Mutating a minibinder against a bacterial IrrE N-terminal-like domain-containing protein

The target is an IrrE N-terminal-like domain-containing protein from bacteria.

Target sequence: MTKAQKRARQVLRKYNLTTAPTDLKIIIDGEELILDEWSFHGRVKEVYLGDSIGVDRNEDPKKKRELIAHALGHHFLHTGNHLYFERHDQFTTFKQEHEAQCFAAELLLPRAELKKVKHLTTKEIASFFSVPEDFTQFGMDVVLKGGLCH

Starting binder sequence: MEESEEEKKRKRMLRLLMYVLEVLKSELEEALELKDANDPKIQEYIQEIEKDIESVEKDIREILEQ

Structure prediction before any mutation:
């Protein structure tokens, strides 16, 4: 089990978050973070700096949960500030972004709850946890198989 | 005089947007210094960064006009 997975499970225990969907507000408030919704222009969808998280007000609610959980990954793994763009081509991939996404998977798809529904379709699982469908496929591989996070 | 919650929110958002702008300008500078700057893929990347900068600058201006 990776550092990111261990940390996400510690957070769920710290805040006694045992049911789906994970209540991110409890974590935000408990960590003394400030979440603001804003109508960004262009491709910026989420920004994390210091104790502040800004997310695009017009973004899909399920995607907002993924973005917020990813930002919490940077917070709990101490990997620094974070900026998310819709479809940004990068010349290099940072290990820290992958670790933050693995943290988000464990946080939003708690293993105990995911096991109860693992036989359902990806779409049904995504709906159960209120997260995007593509994130759900990644998250199932992380939480149930453990192979993608090193 | 105490700041309203809306003023505090505007200041937080301005700080976040200035950070975004700083990152984008740094990325633009690095892209412009690439040996293969004439590569069509690199030129497309530069144009995308320039559009992102314009969008962020618009957001900043809107906050400052409030």
């Amino acid at each position: 089990m990776t550092k990111a997975q261990k940390r996400a499970r510690q957070v769920l225990r710290k805040y006694n978050l045992t049911t789906a969907p994970t209540d991110l507000k409890i974590i935000i408030d408990g960590e003394e973070l400030i979440l603001d919704e804003w109508s960004f222009h262009g491709r910026v969808k989420e920004v994390y700096l210091g104790d502040s998280i800004g997310v695009d007000r017009n973004e899909d609610p399920k995607k907002k949960r993924e973005l917020i959980a990813h930002a919490l990954g940077h917070h709990f793994l101490h990997t620094g500030n974070h900026l998310y763009f819709e479809r940004h081509d990068q010349f290099t991939t940072f290990k820290q972004e992958h670790e933050a996404q693995c943290f988000a998977a464990e946080l939003l798809l708690p293993r105990a709850e995911l096991k109860k529904v693992k036989h359902l379709t990806t779409k049904e699982i995504a709906s159960f946890f209120s997260v995007p469908e593509d994130f759900t496929q990644f998250g199932m591989d992380v939480v149930l198989k453990g192979g993608l996070c090193h | 005089m105490e700041e309203s919650e809306e003023e505090k929110k505007r200041k937080r958002m301005l700080r976040l947007l200035m950070y975004v702008l700083e990152v984008l300008k740094s990325e633009l500078e690095e892209a412009l210094e690439l040996k293969d700057a004439n590569d069509p893929k690199i030129q497309e990347y530069i144009q995308e960064i320039e559009k992102d900068i314009e969008s962020v600058e618009k957001d900043i201006r809107e906050i400052l006009e409030q």

Every structure and binding outcome below is a computer prediction rather than a measurement.

The first mutant changes the binder's K to Y at position 9, in helix 1, and D to Y at position 59, in helix 2. K9 touches the target's D36, E37 and W38, while D59 lies against target F40 and hydrogen bonds to H41. Against the starting design, predicted binding is about equivalent, so the start remains the current lead. The binder shifts, and Y59 meets target W38, S39 and F40, perhaps making up for the lost bonds to H41.

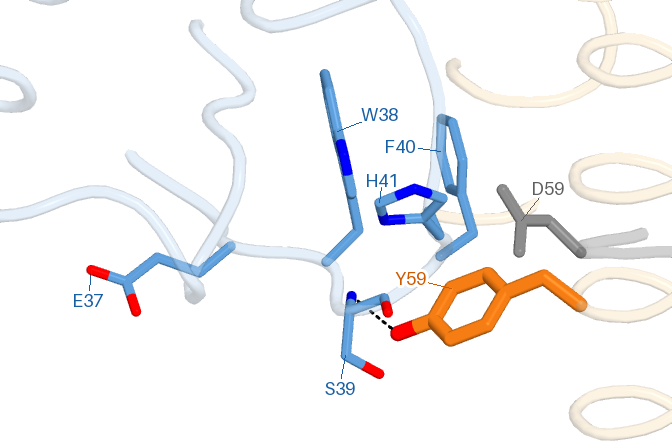
D to Y at position 59 near target W38, F40 and H41, with the old side chain gray, the new one orange and target residues blue. In every panel, a dashed line is a polar contact in that particular model; only those that persist from model to model count as bonds in the text.

Next come E to R at position 48 and K to N at position 58. E48 sits near the like-charged target D89, and K58 touches target H41. Carrying these, the binder is predicted to attach about as firmly, and neither is kept. R48 forms a salt bridge with D89 but approaches the target's positive R43, plausibly trading one repulsion for another. N58 makes no lasting contact.

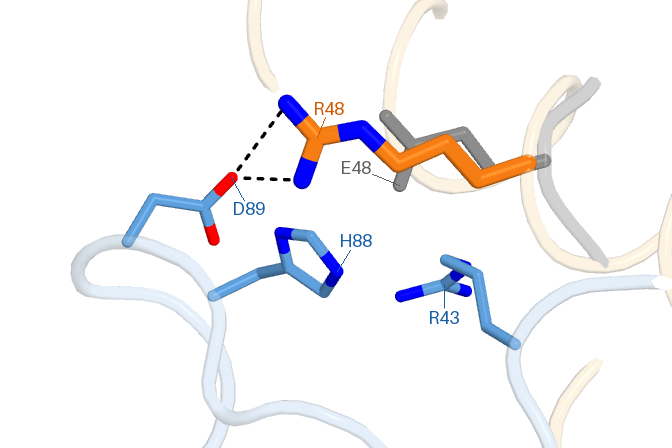
E to R at position 48, with target R43, H88 and D89.

Now take M to K at position 13 with D to Y at position 59. M13 rests on the target's aromatic W38 and F40, and D59 bonds to H41. My read of the prediction is a probable loss in affinity. No reliable bound arrangement emerges. Since Y59 was tolerated earlier, suspicion falls on placing a charged lysine against those rings.

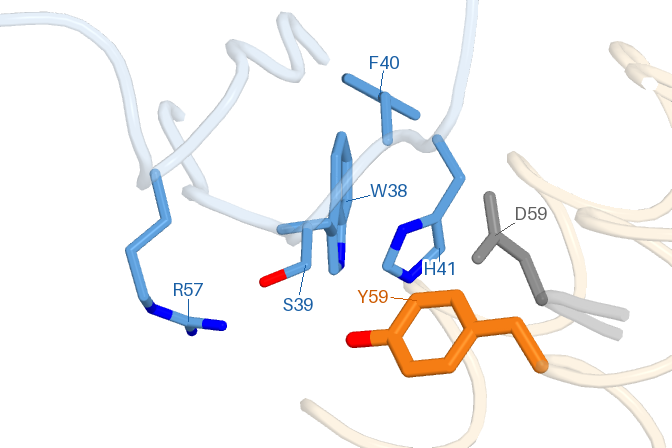
D to Y at position 59, with target W38, F40, H41 and R57.

The next mutant has Y to I at position 45, which touches target F91, and D to E at position 59, beside target H41. With these installed, the design is expected to be an inferior binder. Its placement is uncertain, so no contacts explain the loss, though the longer glutamate might fit H41 poorly.

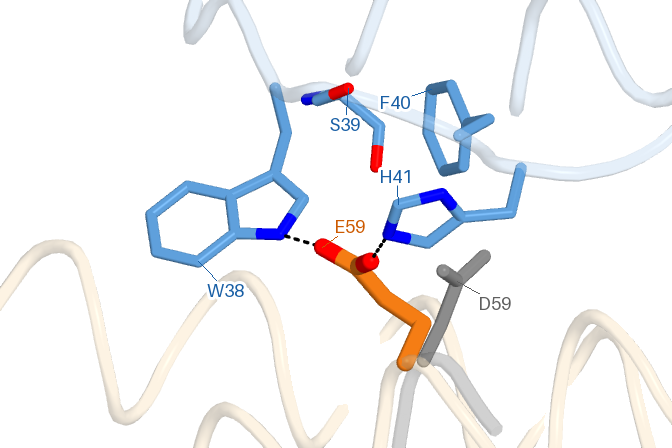
D to E at position 59, with target W38, S39, F40 and H41.

Consider Y to S at position 19 and K to Y at position 58. Y19 contacts target L49 and N81, and K58 contacts target H41. Versus the current lead, computed binding is roughly equivalent, and the lead stays. S19 hydrogen bonds to N81, Y58 still touches H41, and binder R15 gains bonds to target D51 and S52, which may offset the missing ring.

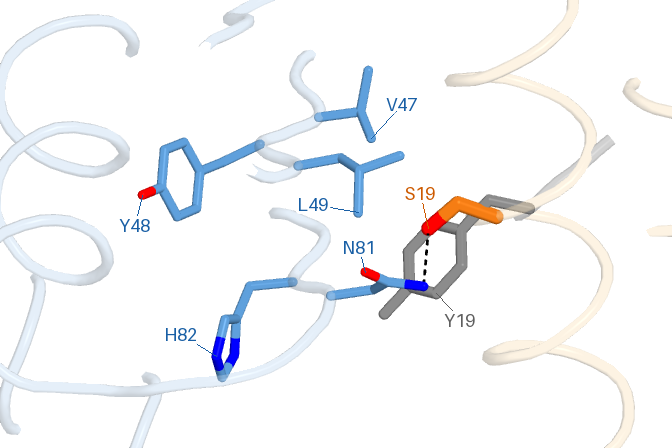
Y to S at position 19, with target V47, L49 and N81.

Another mutant combines K to F at position 9, beside target D36 and W38, with D to R at position 59, beside target F40 and H41. The binder is predicted to attach less firmly. It has no dependable placement, and we cannot separate the two mutations here.

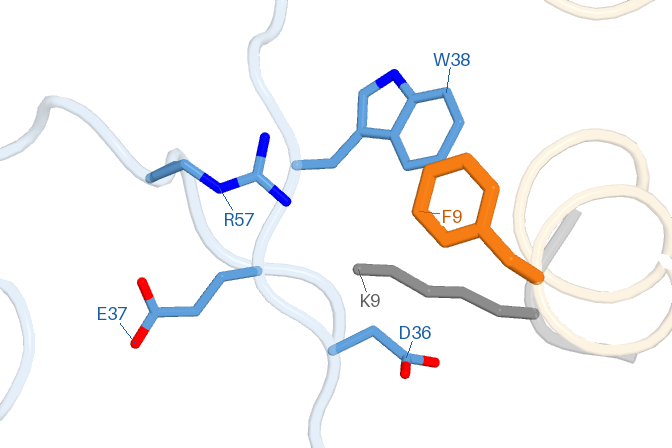
K to F at position 9, overlaid on the lead's pose, with target D36, E37, W38 and R57.

We turn to S to D at position 55 and E to D at position 62. Both original residues meet target H41, E62 through a hydrogen bond. I read the prediction as a probable gain in affinity, and this mutant becomes the current lead. D55 touches both H41 and G42, while D62 only grazes H41. A short acidic side chain may suit this histidine-bearing loop, though either mutation could be responsible.

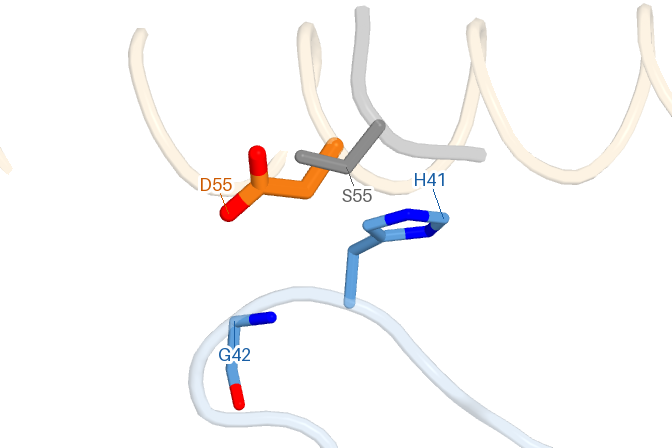
S to D at position 55, with target H41 and G42.

On that background come L to D at position 16 and E to Q at position 22. L16 nestles against target V47, L49 and S52, whereas E22 has no stable contact. With these in place, the model expects an inferior binder. D16 still reaches V47 and L49, and Q22 stays off the target. Pressing a charge against hydrophobic side chains is the likely cost.

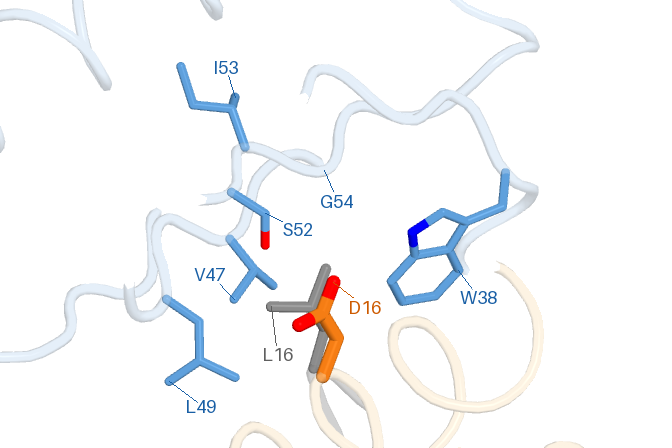
L to D at position 16, with target V47, L49 and S52.

The following mutant has R to K at position 12 and Y to D at position 19. R12 touches target I34 and forms a salt bridge with D36, and Y19 now lies on target V47 and L49. Relative to the current lead, predicted binding is far weaker, with no trustworthy pose. Serine was tolerated at 19, so the trouble may be the new negative charge, or lysine's shorter reach at 12.

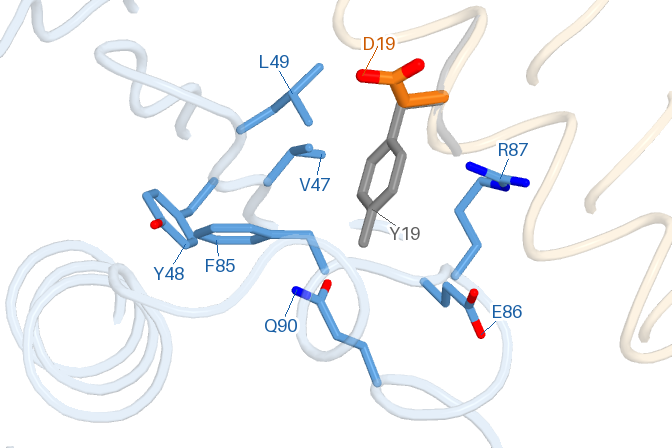
Y to D at position 19, overlaid on the lead's pose, with target V47, Y48 and L49.

Now try K to Q at position 9, next to target D36 and W38, with D to H at position 59, which bonds to target H41. The binder is expected to hold much less firmly. The model cannot settle on a placement, leaving the cause open.

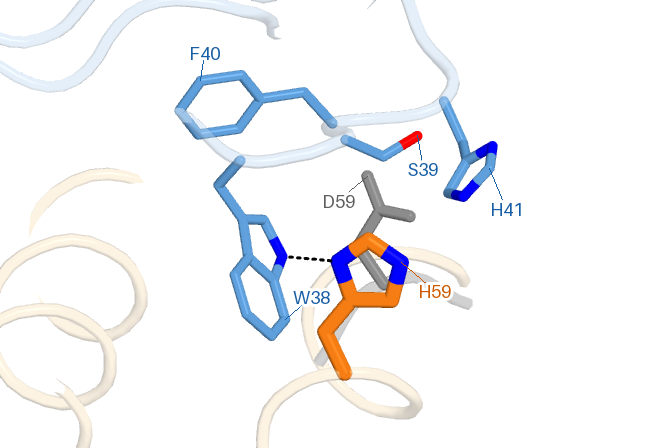
D to H at position 59, with target W38, S39, F40 and H41.

Next are L to M at position 16 and D to T at position 59. L16 contacts target V47, L49 and S52, and D59 bonds to both the side chain and backbone of target H41. The prediction points to a large gain in affinity, and this becomes the current lead. The binder shifts, with M16 spanning target V47, Y48, S52 and I53. T59 keeps the backbone bond and touches F40, while binder D62 now bonds to H41. Flexible methionine may fit the target's strands better, and threonine offers both a hydroxyl and a nonpolar methyl, but the credit belongs to the pair.

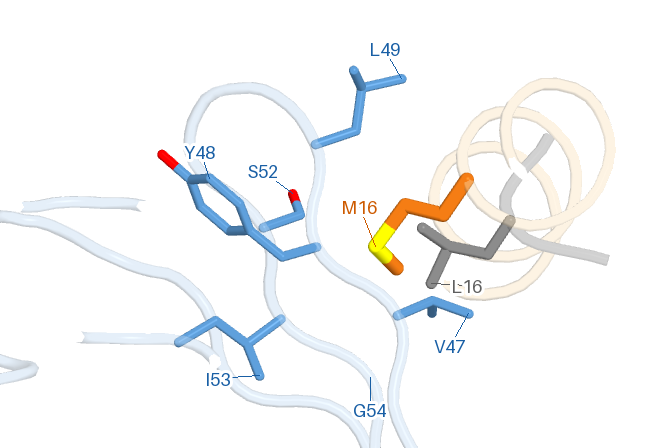
L to M at position 16, with target V47, Y48, L49, S52 and I53.

We then change E to L at position 27, which touches target F85, and T to R at position 59, which meets target F40 and H41. With both installed, the design is predicted to be a far inferior binder, lacking a credible pose. Arginine at 59 has now appeared in two losing pairs, which suggests that a long positive side chain fits poorly there.

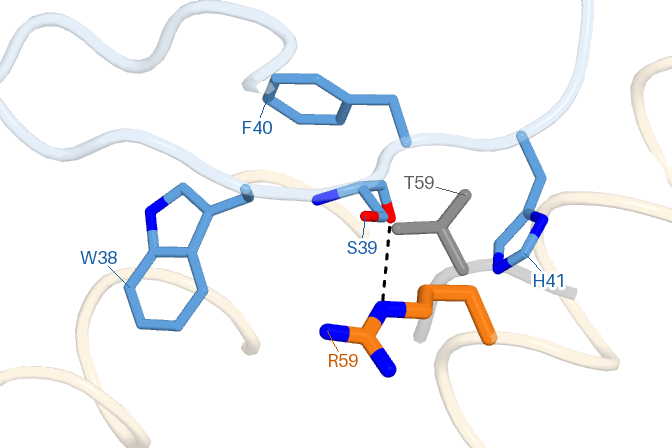
T to R at position 59, with target W38, S39, F40 and H41.

Take D to W at position 52 and I to F at position 63. D52 forms a salt bridge with target R43, and I63 leans on target W38. Against the current lead, modelled binding is far weaker. No clear complex results, but tryptophan cannot make that salt bridge, and either ring might crowd the interface.

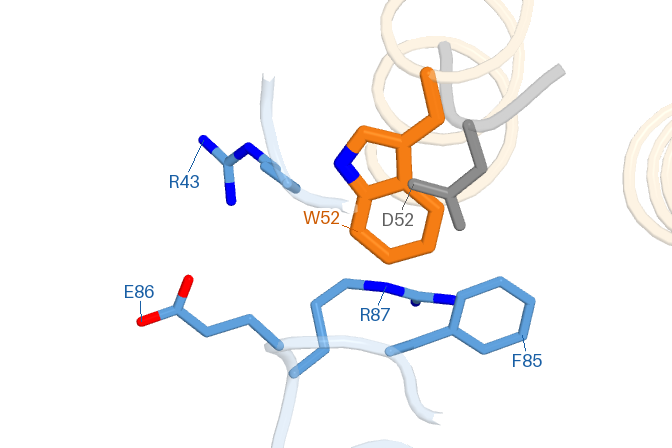
D to W at position 52, with target R43, F85, E86 and R87.

Now pair K to F at position 9 with I to L at position 63. Both original residues touch target W38, and K9 also meets D36 and E37 and sits near the like-charged R57. Carrying these, the binder is predicted to attach more firmly, and it becomes the current lead. F9 lies against D36 and W38, and L63 keeps the W38 contact. Removing the repulsion cannot be assumed sufficient, since other replacements at 9 brought no gain alongside mutations at 59. F9 may help when its partners fit, and its earlier loss may reflect the accompanying R59.

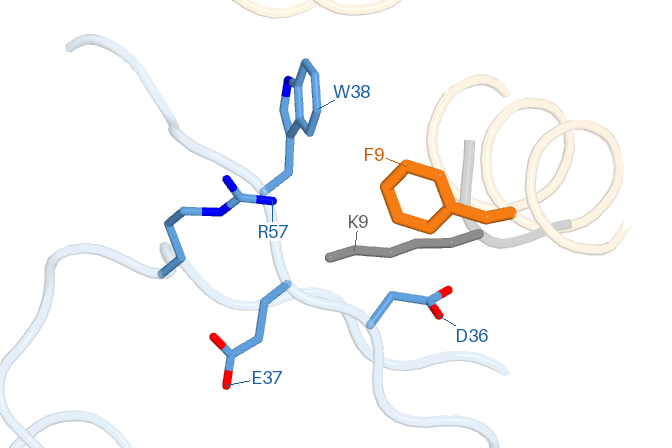
K to F at position 9, with target D36, E37, W38 and R57.

Consider M to H at position 16 and Y to K at position 45. M16 now covers target V47, L49, S52, I53 and G54, while Y45 has no persistent contact. My reading of the prediction is a large loss in affinity. The pose is unresolved, but a rigid polar ring seems a poor match for this largely nonpolar patch.

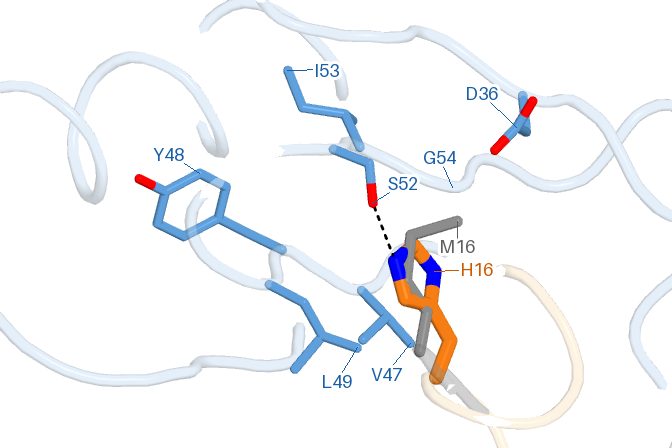
M to H at position 16, with target V47, L49, S52, I53 and G54.

Another mutant has D to S at position 55, which touches target H41 and G42, and L to V at position 63, which touches target W38. With these installed, we get a far inferior binder in the prediction. The binder shifts, S55 bonds to the backbone of H41, and V63 loses steady contact. Valine is probably too short to reach W38, although giving up D55 may also matter.

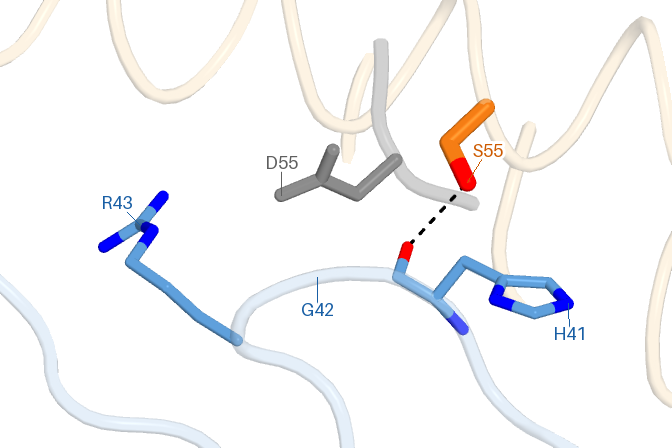
D to S at position 55, with target H41, G42 and R43.

The best design overall carries F9, M16, D55, T59, D62 and L63, and is predicted to bind far better than the start.

Final binder sequence: MEESEEEKFRKRMLRMLMYVLEVLKSELEEALELKDANDPKIQEYIQEIEKDIEDVEKTIRDLLEQ

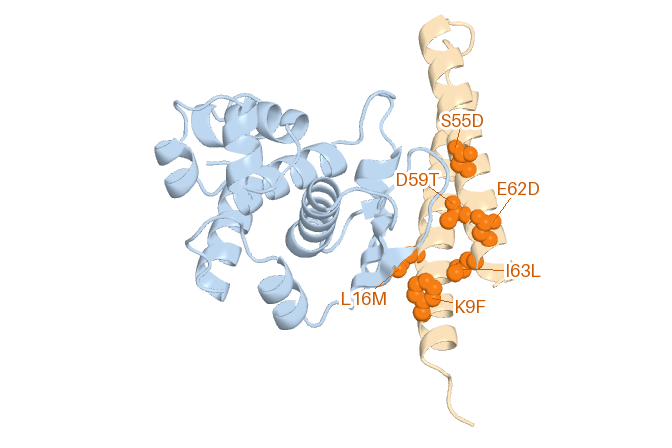
The final complex, with the target pale blue, the binder pale orange and side chains that differ from the start as orange spheres.

For this target, the predictions favor hydrophobic side chains around its W38 and F40, supplied by binder F9, M13 and L63, and methionine at binder position 16 across the target's strands at V47, L49 and I53. At the target's H41 loop, they favor threonine at 59 flanked by aspartates at 55 and 62. Salt bridges complete the modelled interface, joining binder R12 to target D36, binder E48 and D52 to target R43, and binder E30 to target R87.

The predictions disfavor charged or polar residues at binder positions 13 and 16, aspartate at 19, tryptophan at 52, arginine, histidine or glutamate at 59, and valine or phenylalanine at 63. Every mutation came with a partner, so each of these preferences remains an inference.